# What does this restriction endonuclease subunit S want from a minibinder?

The surface covered here is mostly helical and greasy, with leucines, isoleucines and a few aromatics, bordered by the target's N-terminal strand and a loop carrying both positive and negative charge. The target is a restriction endonuclease subunit S from the Terrabacteria group, possibly one domain of it. In type I restriction systems, this subunit recognizes the DNA sequence. The binder is a 66-residue minibinder. Structures and outcomes alike are computed with a prediction model, and no experiment backs them up.

Target sequence: MNIDTRDWRGFKIEDLFSHFERGKANQTKLEEGSEVFYVGAKRDNNGVMLHCAYDENLISKGNCIVFISNGQGSVGYANYMNIDFIASTDLILGYADWLNEPIGLFLSTIFSLERPKYSFGRKWGRYLKTTVVDLPIQRDSYGQPVIDASNRFSPKGYIPDWKYMEELIGSIWSDLYMRLIVGHIAQRIQ

Starting binder: MSLFDLFFDDDDDDDEEFSEEDLEMFAEFLKILKNSSGFDDENDSDFRLLFAIAFKVFRTRSRQFN

Co-folded model of the target and the binder:
Amino acid sequence: MNIDTRDWRGFKIEDLFSHFERGKANQTKLEEGSEVFYVGAKRDNNGVMLHCAYDENLISKGNCIVFISNGQGSVGYANYMNIDFIASTDLILGYADWLNEPIGLFLSTIFSLERPKYSFGRKWGRYLKTTVVDLPIQRDSYGQPVIDASNRFSPKGYIPDWKYMEELIGSIWSDLYMRLIVGHIAQRIQ
Amino acid sequence: MSLFDLFFDDDDDDDEEFSEEDLEMFAEFLKILKNSSGFDDENDSDFRLLFAIAFKVFRTRSRQFN
């Protein structure tokens, strides 16, 4: 597998999503339990800080990209959450109809790589409204960009290549899975 | 930005340091990725992007074996 970014085009992060929601909780609002994850301004472990009880007033829908919008050192990192969870008020959640787990893994990685450009200062608002990321775009059989007259994602009418993202993630996992299995077996035989 | 900066941030506020096991996994993952991708220069920006994506996939989906 390989990646070649030469034919990618710029998209403002804010323009990719249909809407954003802020997290609703802090730890003082949580009831003890083991039903759902509480997710906070934490880079590792997909942001999971602890488990807690389900609360219909605090729950956020899964299938979103989670941006760390407030905190020290972790601002600008992004993750993908597949399942419903309770989100800290330090988080901004991005929702869109094109989003699924493989696309979420692809995009959250790219968004996190743009993080070093904002070492301190303005929070998620500046990051989401000003950051442009290069993404693969849909092209016709002649290699020309497919143009969306409504400019849903780009003022130039470009459309992200969602299928490319899904296929790349699938290809990477297939290769890594086979290598991990072979490596594990080889270690056992020795 | 180096691959080191991507995964070894100096901010100690809200994150734990990588364990020896994590570093060993990282080194093995890097070796596997270089062998499968055909890139020779780990500073190549496309390789760095591929590595970052692959590492995200690995960490997220490898938990499915536990």

In the starting model, the binder's last helix does much of the work. V57 packs on target I169, I172 and W173, and F65 on target W173 and Y177. R61 forms a salt bridge with target E101, K56 hydrogen-bonds to target N79 and the backbone of A78, and D46 hydrogen-bonds to target T5. A second helix adds F29 against target L176 and S36 hydrogen-bonded to target D175. Each mutant below is built on the working design, which at first is this starting binder.

## 1. S36E

S36 sits on the second helix. Against the working design, S36E is predicted to leave an unchanged binder, so the edit is not carried forward. The serine's hydrogen bond to target D175 disappears, and E36 only comes near target M1, L176 and R179. One polar contact at this spot seems dispensable, perhaps because glutamate's negative charge finds some compensation near positive R179.

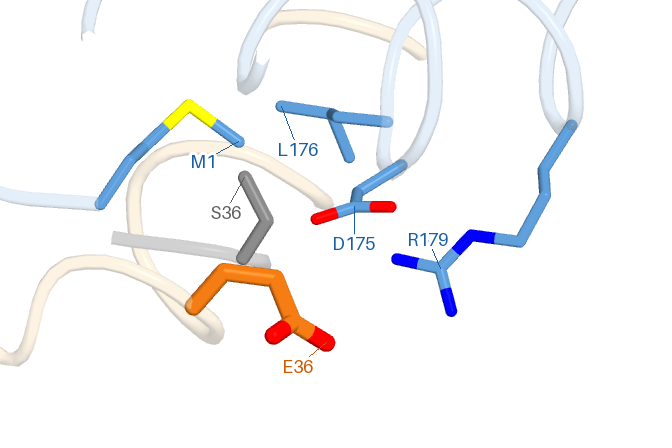
Close-up of S36E, with the old side chain in gray, the new one in orange and target residues M1, D175, L176 and R179 in blue. The close-ups each come from a single predicted structure, whose polar contacts are dashed; only those that persist from model to model count as bonds in the text.

## 2. L33W + S36V + L49F

Two edits fall on the second helix and one, L49F, on the last. The triple mutant is predicted to show weaker binding than the working design, which stays as it was. W33 reaches target M1, I172 and L176, where L33 made little contact. V36 trades the hydrogen bond to target D175 for packing on D175 and R179, and F49 adds target I110 and L113 to the I3 and W8 that L49 already touched. More greasy contact does not help here. The pose shifts, so the larger side chains may fit only by disturbing their surroundings, but the trio can't be separated.

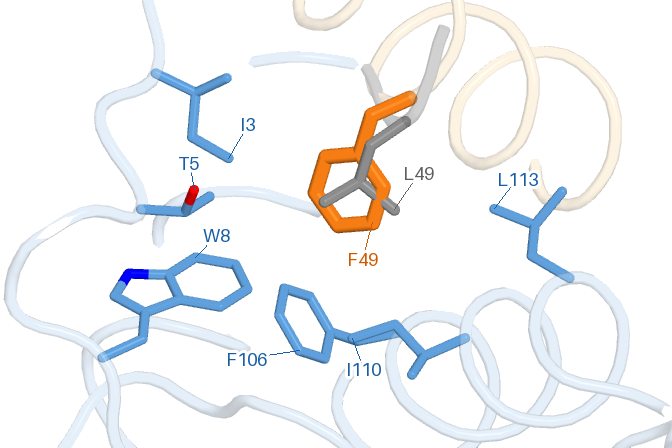
Close-up of L49F beside target residues I3, T5, W8, F106, I110 and L113.

## 3. D11N

This edit removes a negative charge from the binder's acidic N-terminal loop. Outcome for D11N: binder likely on par with the working design, which is kept. Neither D11 nor N11 holds a steady contact with the target, so a small effect is reasonable. Nearby, D12 picks up a salt bridge with target R43, and E16 hydrogen-bonds to the backbone of target N45.

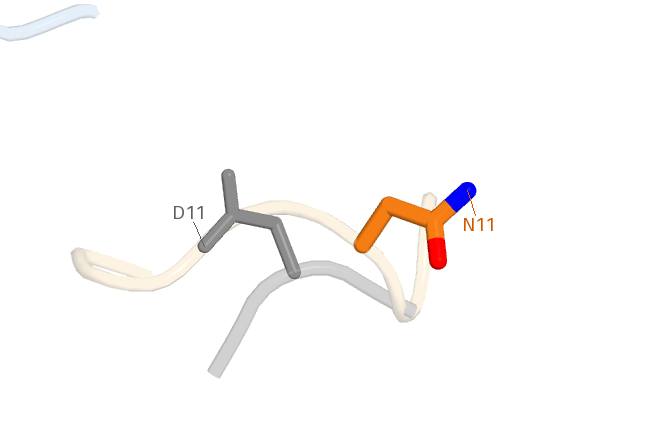
Close-up of D11N, with the old binder laid onto the new pose and no target residue close enough to be drawn.

## 4. V57I + R59Q + F65N

All three positions lie on the last helix. Against the working design, this combination is predicted to leave a poorer binder, and it is dropped. I57 keeps every packing partner of V57: target I169, I172 and W173. Q59 loses R59's loose approach to target D44 and N45, while N65 loses F65's packing on target W173 and Y177. A small polar side chain is a poor stand-in for an aromatic one on that surface, which may contribute, though no single edit can be blamed.

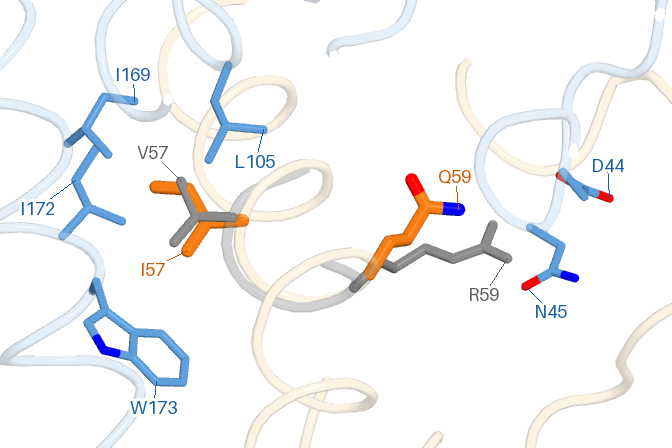
Close-up of V57I and R59Q beside target residues D44, N45, L105, I169, I172 and W173.

## 5. F29D

F29 is on the second helix, against target L176. The F29D mutant is predicted to show weaker binding than the working design, so phenylalanine stays. D29 still touches L176, but the pose shifts, and the last helix loses contacts: I53 with target I172, and F65 with target W173. The likely problem is a charged side chain placed against a nonpolar leucine.

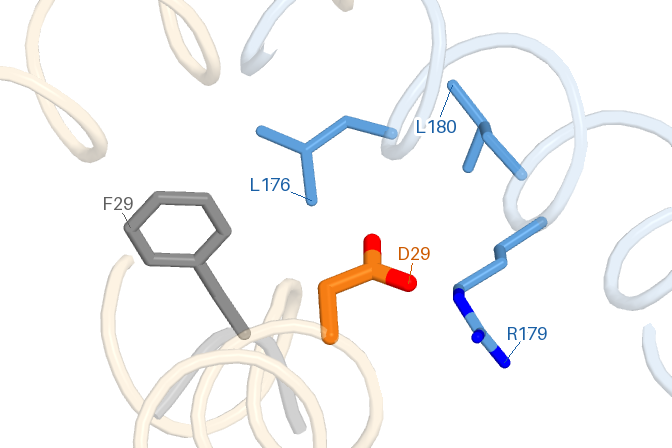
Close-up of F29D beside target residues L176, R179 and L180.

## 6. F65Y

This edit adds a hydroxyl to the aromatic ring near the end of the last helix. Outcome for F65Y: binder likely on par with the working design, which does not change. F65 packs on target W173 and Y177, whereas Y65 packs on target F37. Elsewhere, E21 gains a salt bridge with target R188, and F29 reaches target L180. Tyrosine is still aromatic, which may be why it finds another aromatic partner at no clear cost.

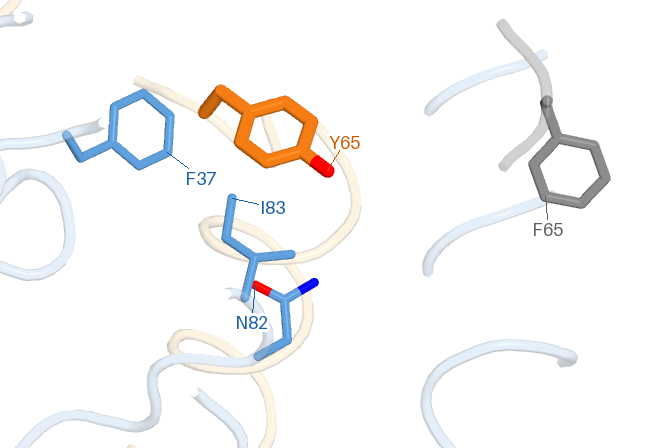
Close-up of F65Y, with the old binder laid onto the new pose and target residues F37, N82 and I83 drawn.

## 7. D14I

Here an acidic loop residue becomes greasy. Against the working design, D14I is predicted to leave an unchanged binder, and the edit is not kept. D14 makes only slight contact with target K42 and S74, and I14 only slight contact with target R43. With so little touching before or after, the position probably carries little weight. D12 again gains a salt bridge with target R43.

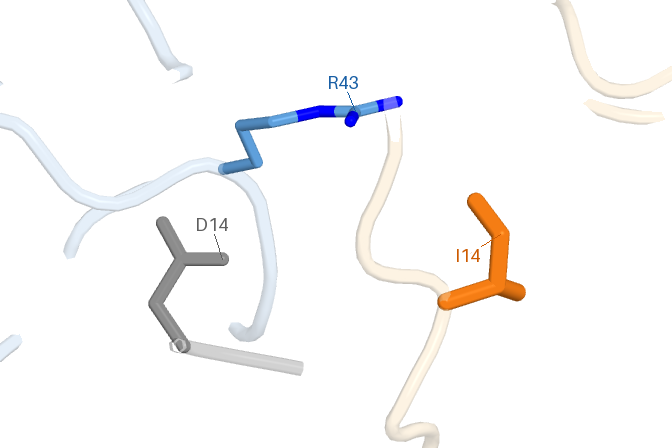
Close-up of D14I, with the old binder laid onto the new pose and target residue R43 drawn.

## 8. K56G

K56, on the last helix, loses its whole side chain in this mutant. The K56G variant is predicted to show binding on par with the working design, which stays in place. That is surprising, because the edit removes hydrogen bonds to target N79 and the backbone of A78, as well as packing on L105. G56 has only a faint contact with target T109. F65 also leaves target W173 and Y177 for N46. A new salt bridge between R63 and target D44 may compensate, but the contacts don't settle it.

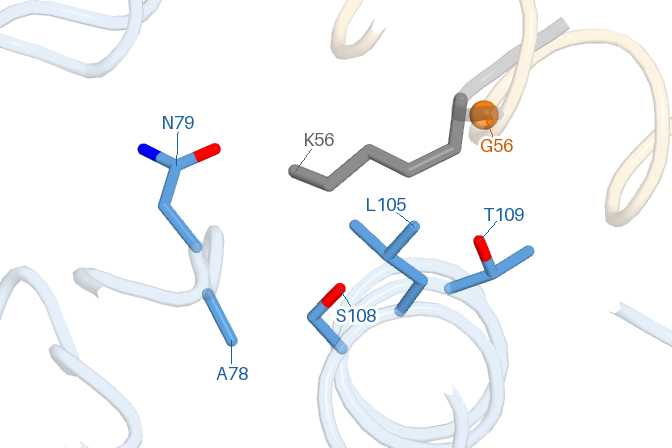
Close-up of K56G beside target residues A78, N79, L105, S108 and T109.

## 9. A52R + V57Y + T60V

These three edits change the face of the last helix. Outcome for A52R + V57Y + T60V: binder likely far looser than the working design, which is retained. Before the edits, A52 packs on target L113, V57 on target I169, I172 and W173, and T60 on target L105. Afterwards the model gives no pose reliable enough to read contacts from. Bulk at 57 or a large charged residue at 52 could be too much for a nonpolar interface, but the edits are not tested apart.

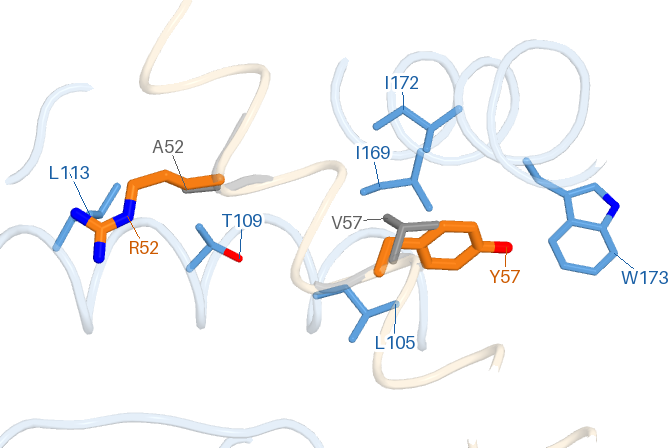
Close-up of V57Y and A52R beside target residues L105, T109, L113, I169, I172 and W173.

## 10. L6M + I32M + K56F

One edit falls on each of the binder's three helices. Against the working design, the triple mutant is predicted to leave a poorer binder, so none of it is carried forward. M6 and M32 stay close to the old contacts: slight for M6 at target L113, and packing on target R179 for M32. F56 gives up the hydrogen bonds at target A78 and N79 and packs on target S108 and T109 instead. An aromatic ring against two polar residues looks like a weak exchange, though the result belongs to the group.

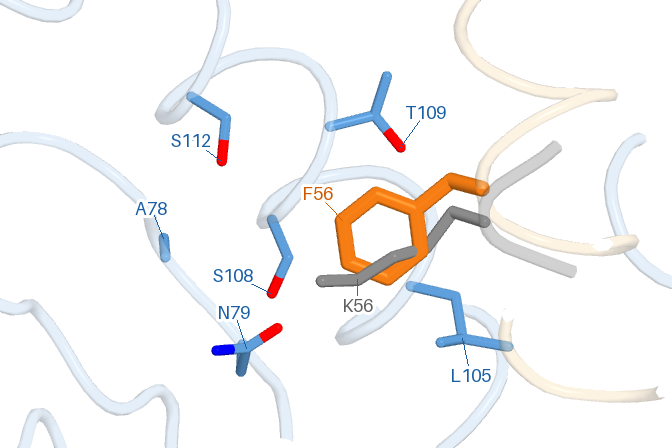
Close-up of K56F beside target residues A78, N79, L105, S108, T109 and S112.

## 11. F29T

This edit returns to position 29 with a small, uncharged side chain. The F29T mutant is predicted to show stronger binding than the working design, so it becomes the new working design. T29 hardly contacts target L176, and F65 lets go of target W173. Elsewhere, E16 now packs on target K42 and F18 on target R43, though D22 sits near the like charge of target D44. These shifts don't clearly explain the gain.

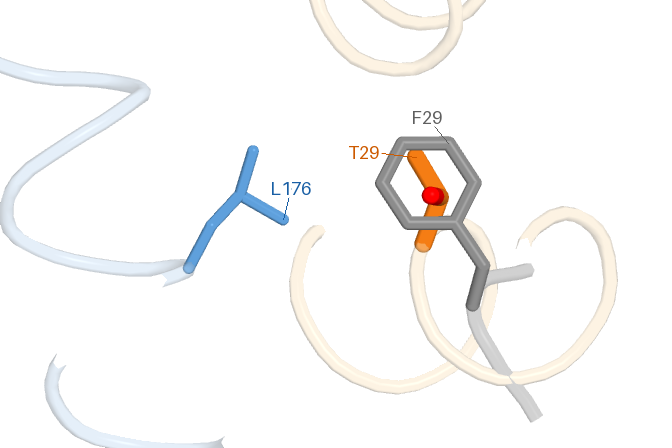
Close-up of F29T beside target residue L176.

## 12. D9K + A54E + V57R

All three edits change charge, and they are made on the design carrying T29. Outcome for D9K + A54E + V57R: binder likely far looser than the working design, which keeps T29 and nothing new. In that design D9 forms a salt bridge with target K117, A54 lies near target I172 and L176, and V57 packs on target I169, I172, W173 and L176. No trustworthy pose remains for the mutant. Lysine facing K117 and charges set among nonpolar residues are both plausible causes, but they can't be told apart.

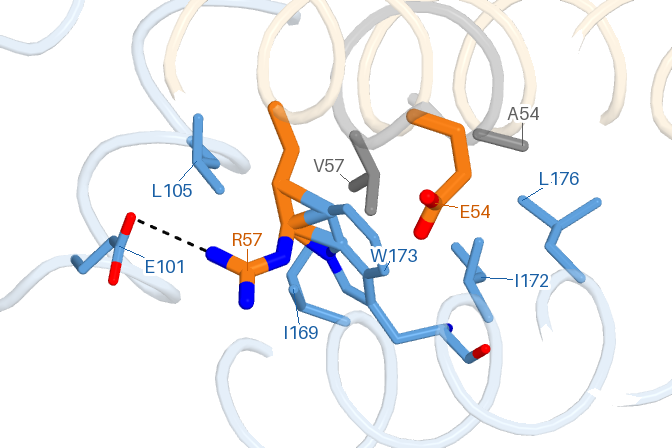
Close-up of V57R and A54E beside target residues E101, L105, I169, I172, W173 and L176.

## 13. T29F + R61L + Q64M

T29F restores the starting phenylalanine, while the other two edits make the last helix greasier. Against the working design, this combination is predicted to leave a better binder, and all three edits are carried forward. F29 now packs on target I172, D175, L176 and R179. L61 gives up R61's salt bridge with target E101 but packs on target W173, L176, Y177 and L180, and M64 packs on target W173, where Q64 had no steady contact. The pose shifts, and D15 gains a salt bridge with target K42. Nonpolar side chains probably suit this greasy patch, but the gain belongs to the set.

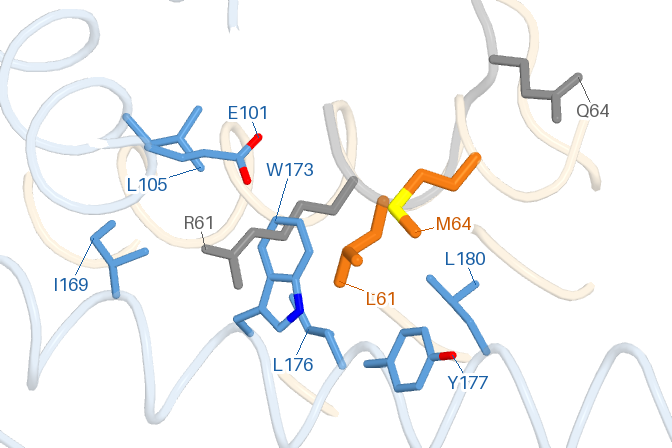
Close-up of R61L and Q64M beside target residues E101, L105, I169, W173, L176, Y177 and L180.

## 14. M25I + K56R + F65M

These edits touch the second helix once and the last helix twice. The triple mutant is predicted to show binding on par with the working design, which stays. I25 keeps target R179 and L180 but loses L176. R56 holds the hydrogen bonds at target A78 and N79 and adds Y77, S108 and S112. M65 packs on the same target residues as F65: Y177, L180, I181 and H184. The exchanges largely preserve character, positive for positive and nonpolar for nonpolar, which fits the flat result. D15 does lose its salt bridge with target K42.

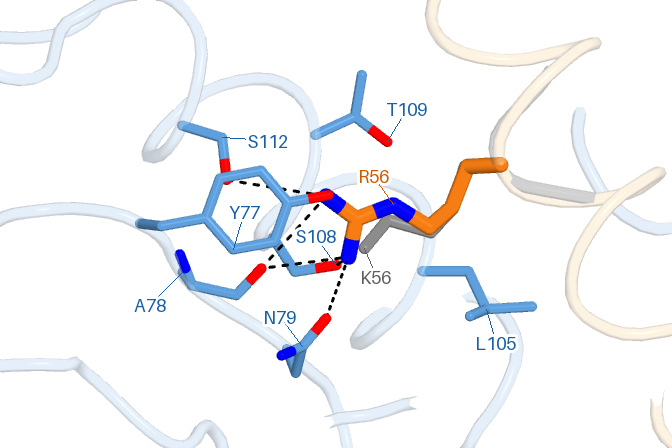
Close-up of K56R beside target residues Y77, A78, N79, L105, S108, T109 and S112.

## 15. M25I

This mutant tests the second-helix edit alone. Outcome for M25I: binder likely on par with the working design, which is again kept. I25 packs on target R179 and L180 but no longer on L176. E21 gains packing on target Q187, and S37 swaps a hydrogen bond to the backbone of target M1 for packing on N2. One nonpolar side chain replaces another, so a small effect makes sense.

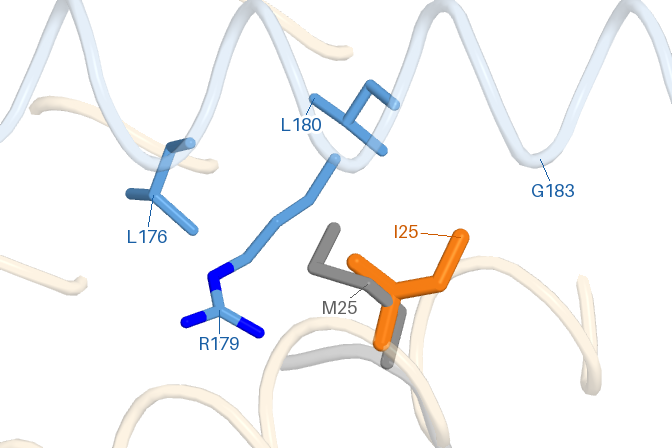
Close-up of M25I beside target residues L176, R179, L180 and G183.

## 16. F58V

F58 is on the last helix, at the margin of the contact with target L176 and L180. Against the working design, F58V is predicted to leave a much poorer binder, so phenylalanine stays. V58 has the same slight contacts as F58, so they don't explain the drop. The pose shifts, though, and D15 loses its salt bridge with target K42, D22 its packing on L180 and M25 its packing on L176. The loss of a large aromatic side chain may matter mainly through that shift.

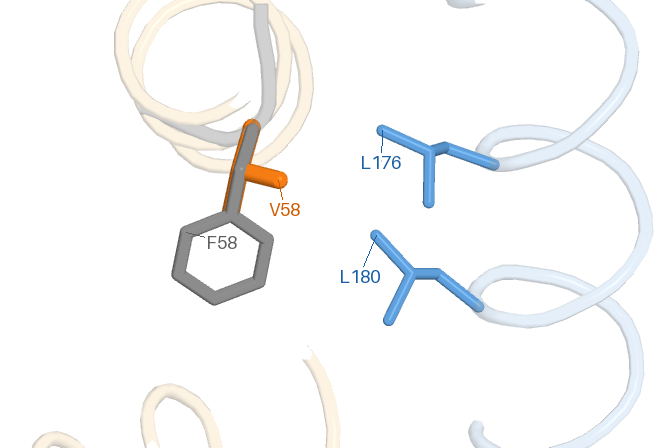
Close-up of F58V beside target residues L176 and L180.

## The final design and what this target wants

The best design is the mutant from trial 13. It differs from the start only by R61L and Q64M, since position 29 is phenylalanine again, and it is predicted to bind far more strongly than the start.

Final binder: MSLFDLFFDDDDDDDEEFSEEDLEMFAEFLKILKNSSGFDDENDSDFRLLFAIAFKVFRTLSRMFN

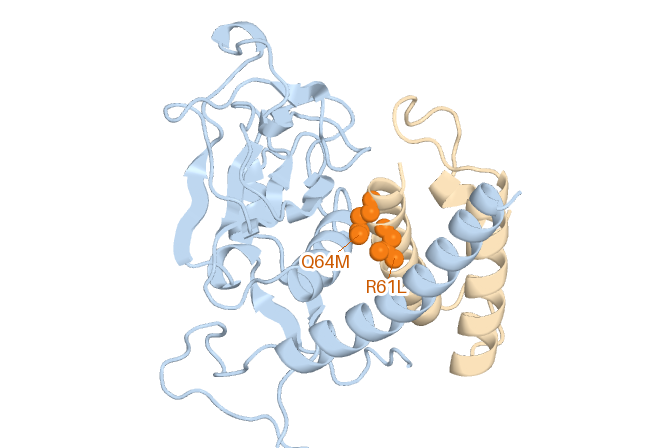
The whole final complex, with the target in pale blue, the binder in pale orange and the side chains that differ from the start as orange spheres.

The predictions favor a nonpolar last helix against target I169, I172, W173, L176, Y177 and L180. Leucine at 61 and methionine at 64 arrive with a gain, though their shares are unknown. Valine at 57 is the safe choice: tyrosine and arginine there appear only in sets that fail badly, and isoleucine only in a poorer one. Position 65 tolerates tyrosine, and methionine in a neutral set, while asparagine appears only in a poorer one. F58 is best left alone, even though its direct contacts are slight.

On the second helix, position 29 accepts phenylalanine or threonine, but aspartate is predicted to hurt. Position 25 takes methionine or isoleucine. K56 makes attractive hydrogen bonds, yet glycine is predicted to do about as well, so those bonds are not a firm requirement.

In the acidic loop, D12 can pair with target R43 and D15 with target K42, but target D44 is close by, so extra negative charge is no sure gain. D46, hydrogen-bonded to target T5, is never varied, so its importance remains untested. Above all, the predictions advise against putting charge into the greasy center, and against assuming that more contacts mean a better binder.